Nanobody design against a TfoX C-terminal domain-containing protein

Target, from unclassified Bacteroidota: MGKLLHLPNIGQELEKKLLAAGIDSPERLREKGSRNAFVKIKTIDSSANFDMLLSLEGAVQGLLSDELEIQTTSELKEFMEIFNQ

Starting nanobody, numbered sequentially along the chain: QVQLVESGGGSVQAGGSLRLSCVASGDTYRIMIIGWFRQAPGKEREGVAALHIDDGVGYYADSVKGRFTVSLDNAKNTVYLQMNSLKPEDTALYYCAAVVSDRGSTPPGVQKMYWGQGTQVTVSA

Backbone model:
């Protein structure tokens, strides 16, 4: 079993949501990517928001969410338009 | 590279139905999400619906929930937006967009989005 809690930005609450969405390891999360994981969580948790998406991308890249490059955060913000957020 | 072409727009009376198509070509095996957006004259673009390709999970904006349905035909690399009970407020230029999963892209962490050119939907009162 992978250990999601070892990834940056992933606390117990986000781990719980990832597990509920069928993403049960760091390897699985990296394979799916932040946007894919976010959509899966959003369908079971309507409170999922931009901060969560940033946390997931940071976890994928091995960075704290506030260390993400501005180009990355801008593109994630564009993606959030799907959800009108 | 991924190319997207929308079709199926047109004019319809309020209460009517239309079915939009988004045909994908190119590196379609890398598409993970197809989203539908719309933009009415003088308004900002808004998200309408999205489909997660690998498991068929769909997301819908509250304004279209229960009226619009997104579906996939894998054999044709086509995502559909079925629009029922159309209202004049649904009048807009409708676009599809694809999120492509490519973890090897530069800059790091960027998944590319590709956009279609749009198809017009006009709903008369």

All structures and binding changes here were predicted by computation, and none was measured.

Trial 1. D54→Q / R103→M removed a charge from each of CDR2 and CDR3. The starting nanobody had no reliable binding pose, so neither old residue had assignable contacts. The pair was predicted to be neutral. The variant could not be placed with confidence either, and the parent sequence was kept.

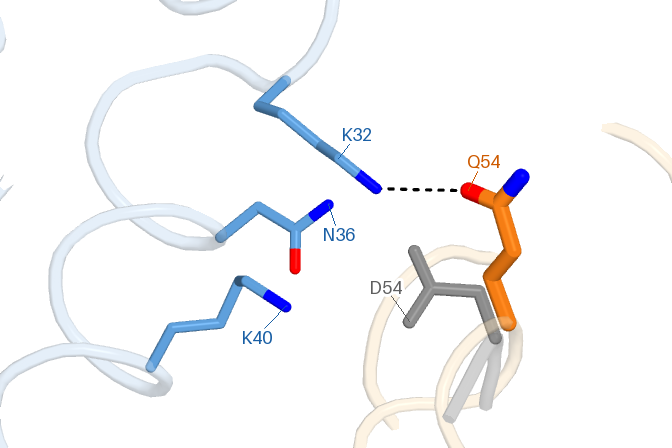
D54→Q near target K32, N36 and K40, with the old side chain in gray, the new one in orange and target residues in blue. Only one of the repeated predictions is pictured each time, with dashes for its possible hydrogen bonds; the text goes by what most predictions agree on, which may be fewer bonds.

Trial 2. M32→L / K112→L put leucines into CDR1 and CDR3 of the same unplaced parent. The variant scored above it and became the parent sequence. A defined pose emerged, with L32 against target R35 and N36, and L112 against target R35. Leucine can cover the aliphatic stem of an arginine, and removing K112 may have relieved repulsion from it, but neither substitution was tested alone.

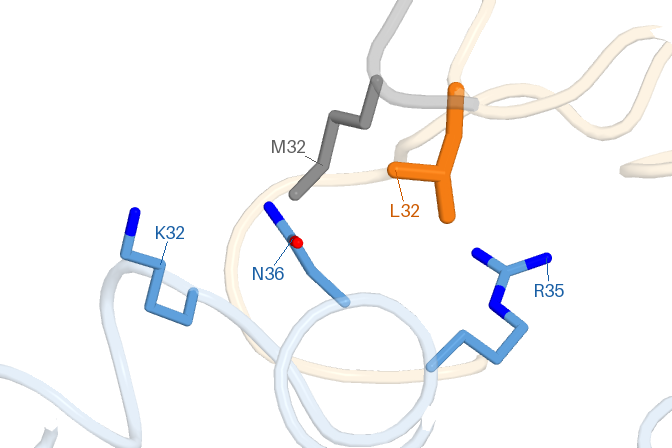
M32→L with target K32, R35 and N36.

Trial 3. H52→Y / S105→F enlarged two side chains. In CDR2, H52 rested on target V39, while S105 in CDR3 grazed target E57, V60 and Q61. The pair was predicted to be strongly deleterious. No dependable pose remained, possibly because one or both of the new rings lacked room.

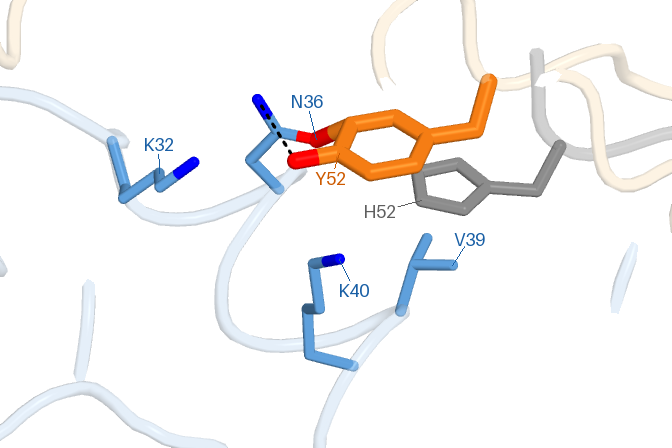
H52→Y with target K32, N36, V39 and K40.

Trial 4. L32→N replaced the leucine lying against target R35 and N36 with a polar residue of similar size. It scored below the parent sequence. The model could no longer place the binder reliably, suggesting that nonpolar packing mattered here despite the polar neighbors on the target.

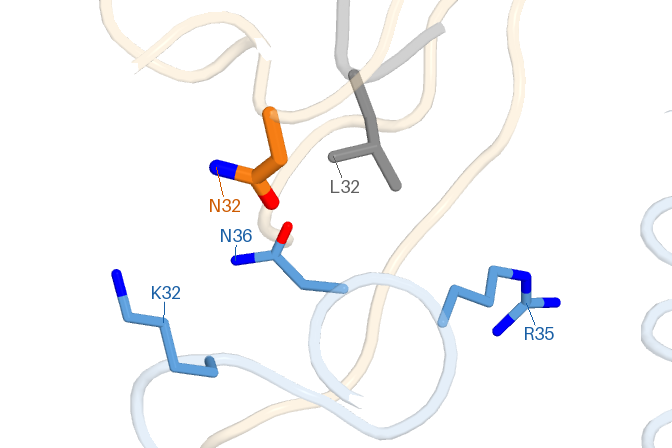
L32→N with target K32, R35 and N36.

Trial 5. A50→M lengthened a CDR2 residue that made only slight contact with target I82. This variant scored far below its parent. Its pose was uncertain. Although methionine suits an isoleucine neighbor chemically, the space probably allowed only a small side chain.

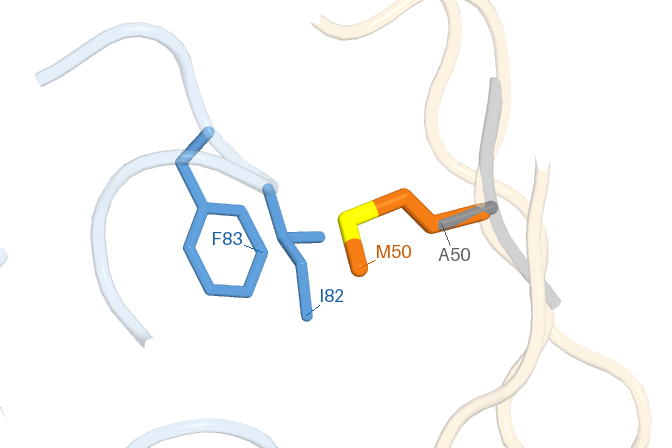
A50→M, overlaid on the parent's pose, with target I82 and F83.

Trial 6. L32→M / D55→K restored the original methionine and reversed a CDR2 charge. L32 had packed against target R35 and N36, and D55 had brushed target K40 and T43. The prediction was strongly deleterious, and the defined pose was lost. Reversing the earlier leucine substitution and setting a lysine beside target K40 were both plausible causes.

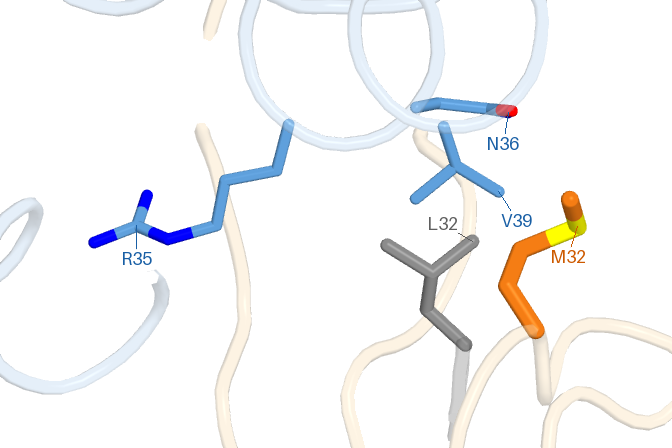
L32→M with target R35, N36 and V39.

Trial 7. V110→I / L112→F added hydrophobic bulk to CDR3, where V110 lightly touched target E75 and L112 lay against target R35. Together they scored well below the parent sequence. The complex was no longer modelled with confidence. Crowding around the target's arginine may have been responsible, though the two substitutions were not separated.

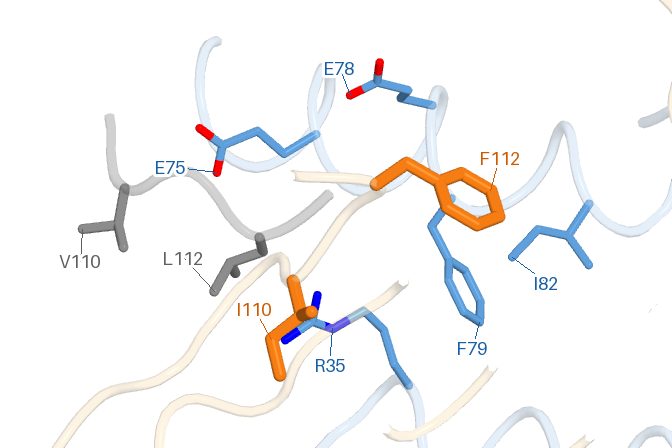
V110→I / L112→F, overlaid on the parent's pose, with target R35, E75, E78, F79 and I82.

Trial 8. G104→N gave a side chain to a CDR3 glycine whose backbone hydrogen-bonded to that of target R30. The substitution was predicted to be neutral and was not carried forward. N104 also hydrogen-bonded to the target R30 backbone, and it packed against target R30 and E31. The new contacts apparently did little more than replace the old one.

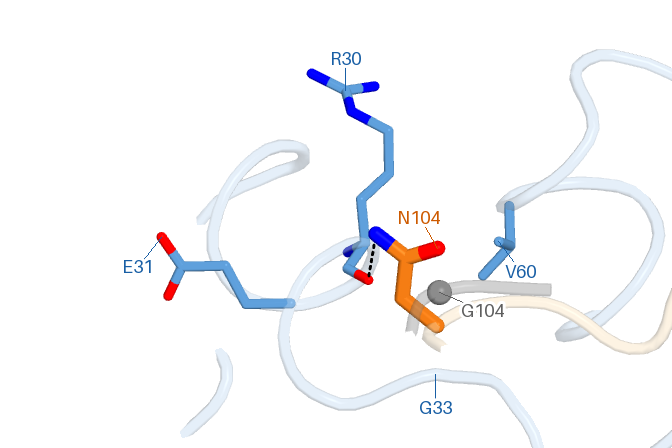
G104→N with target R30, E31, G33 and V60.

Trial 9. G109→T introduced a branched residue in CDR3, where the glycine backbone hydrogen-bonded to target E75. It was predicted to be deleterious. T109 made no consistent contact, and the pose shifted. Binder Q111 gained packing and hydrogen bonds with target R35, but V100 lost its backbone bond to that arginine and T106 lost its bonds to target E57. The loop probably relied on a conformation that glycine adopts more easily.

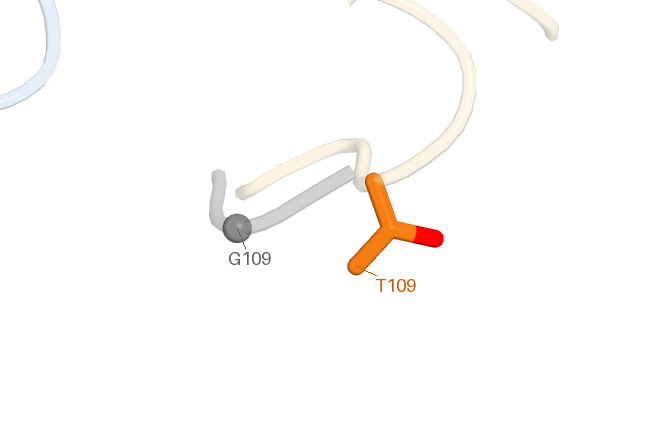
G109→T, with the parent overlaid on the variant's pose and no target residue near enough to draw.

Trial 10. I33→Q / V99→D made two hydrophobic residues polar, one in CDR1 and one in CDR3. Both had packed against target F79 and I82. The variant scored below the parent sequence and had no trustworthy pose. Losing nonpolar cover over this patch was a likely cause, but the pair could not show which position mattered.

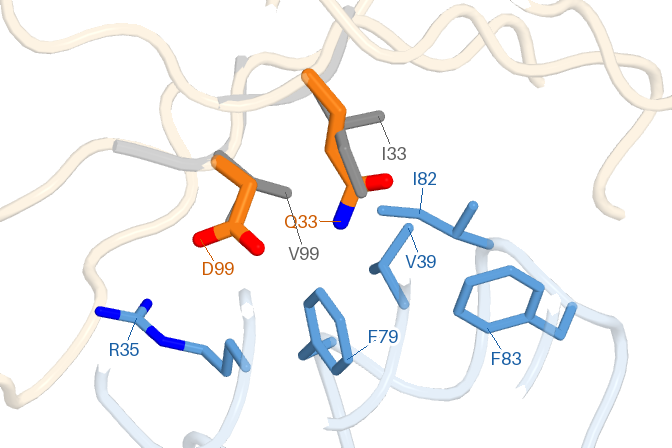
I33→Q / V99→D, overlaid on the parent's pose, with target R35, V39, F79, I82 and F83.

Trial 11. D54→E added a methylene to the CDR2 aspartate that formed a salt bridge with target K40. Predicted to be beneficial, it was adopted into the parent sequence. E54 kept that bridge, formed another with target K32 and hydrogen-bonded to target N36. The longer side chain seemingly brought the same charge within reach of both lysines.

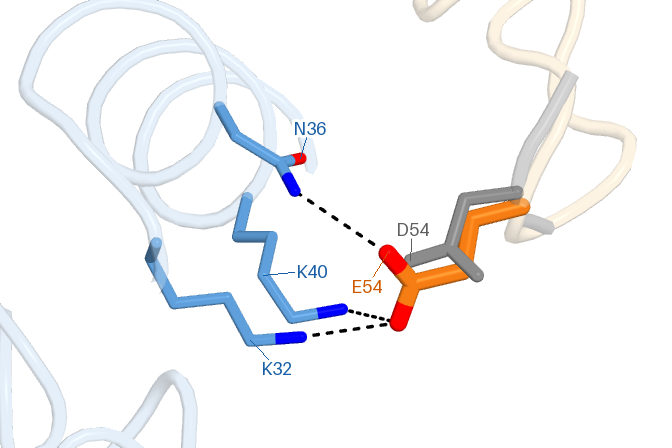
D54→E with target K32, N36 and K40.

Trial 12. V99→D was now made alone, at a valine that in this parent packed against target R35 and F79. The variant scored above the parent sequence and replaced it. D99 retained both contacts and added a salt bridge to target R35, which probably outweighed binder I33 losing touch with target F79. This pointed to I33→Q as the liability in trial 10, although the parents differed at position 54.

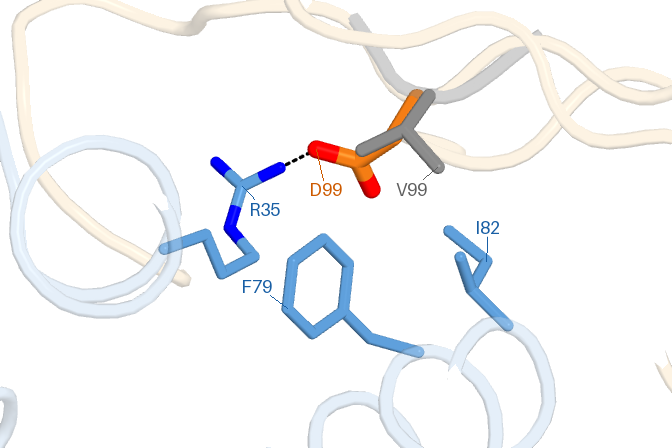
V99→D with target R35, F79 and I82.

Trial 13. G109→H placed a ring at the glycine whose backbone bonded to target E75. The model predicted it to be deleterious. H109 packed against target Q71 and hydrogen-bonded to it, but the bond to target E75 was gone. As with threonine, new contacts did not appear to make up for what glycine had allowed.

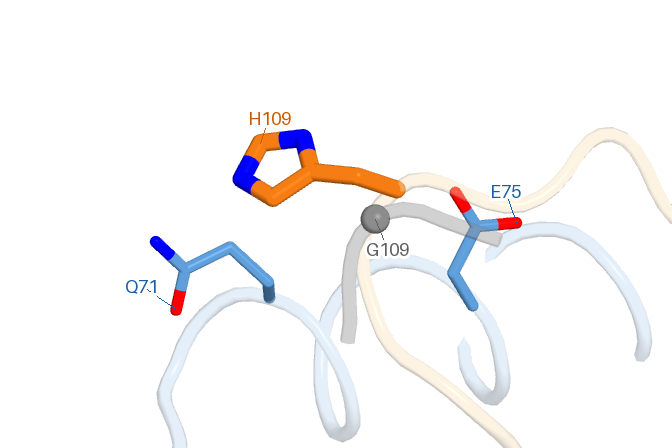
G109→H with target Q71 and E75.

Trial 14. S101→R put a long, positive side chain in CDR3, where serine had just reached target R35. It scored below the parent sequence. R101 made only glancing contact with target E31, K32 and R35, and formed no salt bridge. Its charge was probably unwelcome beside the latter two.

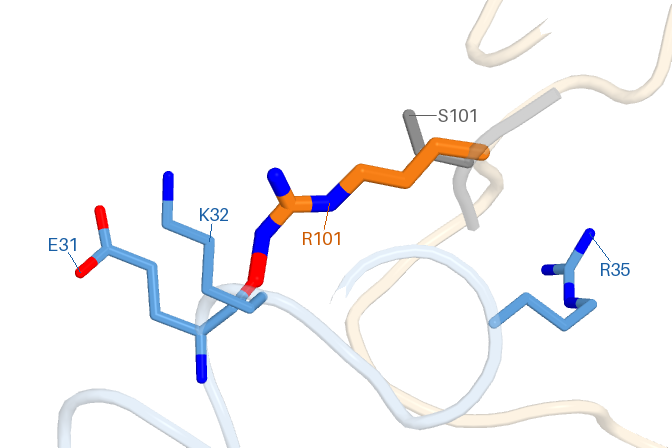
S101→R with target E31, K32 and R35.

Trial 15. S101→R / G109→P combined that arginine with a proline, replacing the serine near target R35 and the glycine bonded to target E75. The pair was predicted to be strongly deleterious. R101 hydrogen-bonded to the backbone of target E31, P109 had no stable contact, and the pose moved. Binder I33 traded target I82 for F79, while P108 left target E69 and Q71. The drop exceeded that for S101→R alone, implicating proline, which constrains the backbone and lacks the amide hydrogen to donate to target E75.

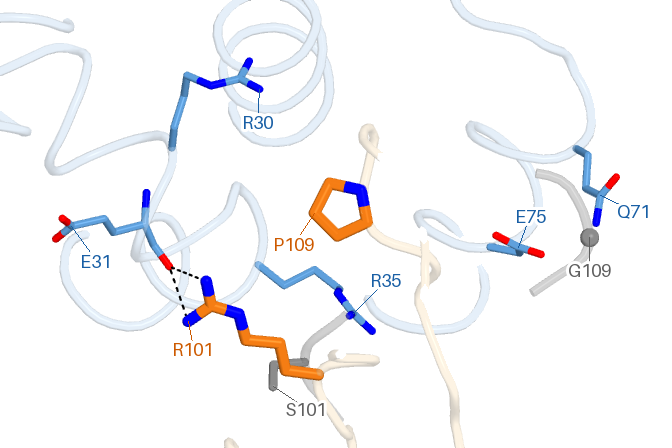
S101→R / G109→P with target R30, E31, R35, Q71 and E75.

Trial 16. T28→D / G104→S changed a CDR1 residue with no persistent target contact and a glycine that now skimmed target R30, E31, G33, S34 and V60. The result scored below the parent sequence. Neither new residue engaged the target steadily. Binder I33 regained target F79, but D55 lost its salt bridge to target K40 and G109 its bond to target E75. These indirect changes could not be traced to either substitution, and asparagine had earlier been tolerated at 104.

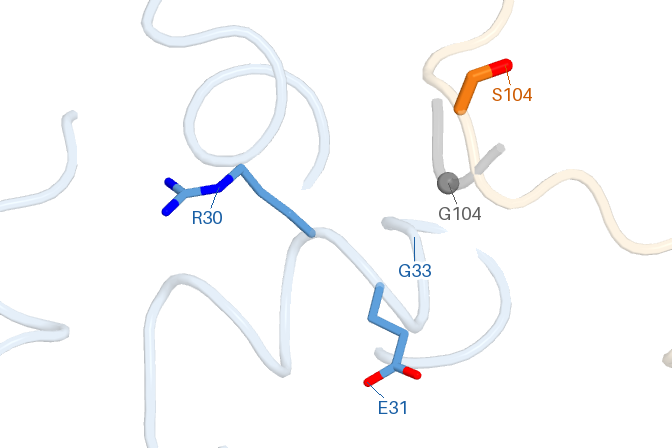
G104→S with target R30, E31 and G33.

The best design came from trial 12 and carried M32→L / D54→E / V99→D / K112→L. It scored far above the starting nanobody, with moderate confidence in its modelled interface.

Final sequence: QVQLVESGGGSVQAGGSLRLSCVASGDTYRILIIGWFRQAPGKEREGVAALHIEDGVGYYADSVKGRFTVSLDNAKNTVYLQMNSLKPEDTALYYCAADVSDRGSTPPGVQLMYWGQGTQVTVSA

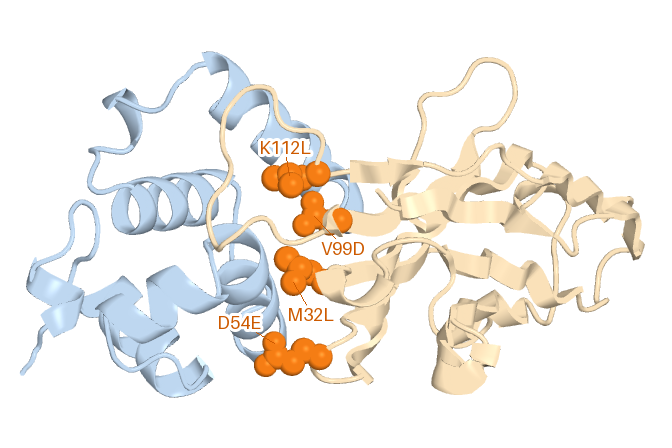
The final complex, with the target in pale blue, the binder in pale orange and the side chains changed from the start as orange spheres.

The predictions favored a binder built around target R35, with an aspartate at 99 pairing with its charge, a leucine at 112 packing against it, and V100, S105 and T106 supplying hydrogen bonds. Nearby, they favored leucine at 32 against target N36, and acidic residues in CDR2, with E54 reaching target K32 and K40 and D55 pairing with K40. Hydrophobic I33 covered target V39 and I82, supported by H52 and Y59 on the valine and framework F37 on the isoleucine. Glycine at 109 scored above every replacement tried, probably because it let CDR3 bond to target E75 while T106 held target E57. Binder R45 and W115 added polar contacts to target E81 and E78, respectively, but were never varied.

The predictions disfavored asparagine at binder position 32, methionine at 50 and arginine at 101. Variants with larger side chains at 52 and 105 or at 110 and 112, a lysine at 55 or a glutamine at 33 also scored poorly, though those substitutions were tested only in pairs.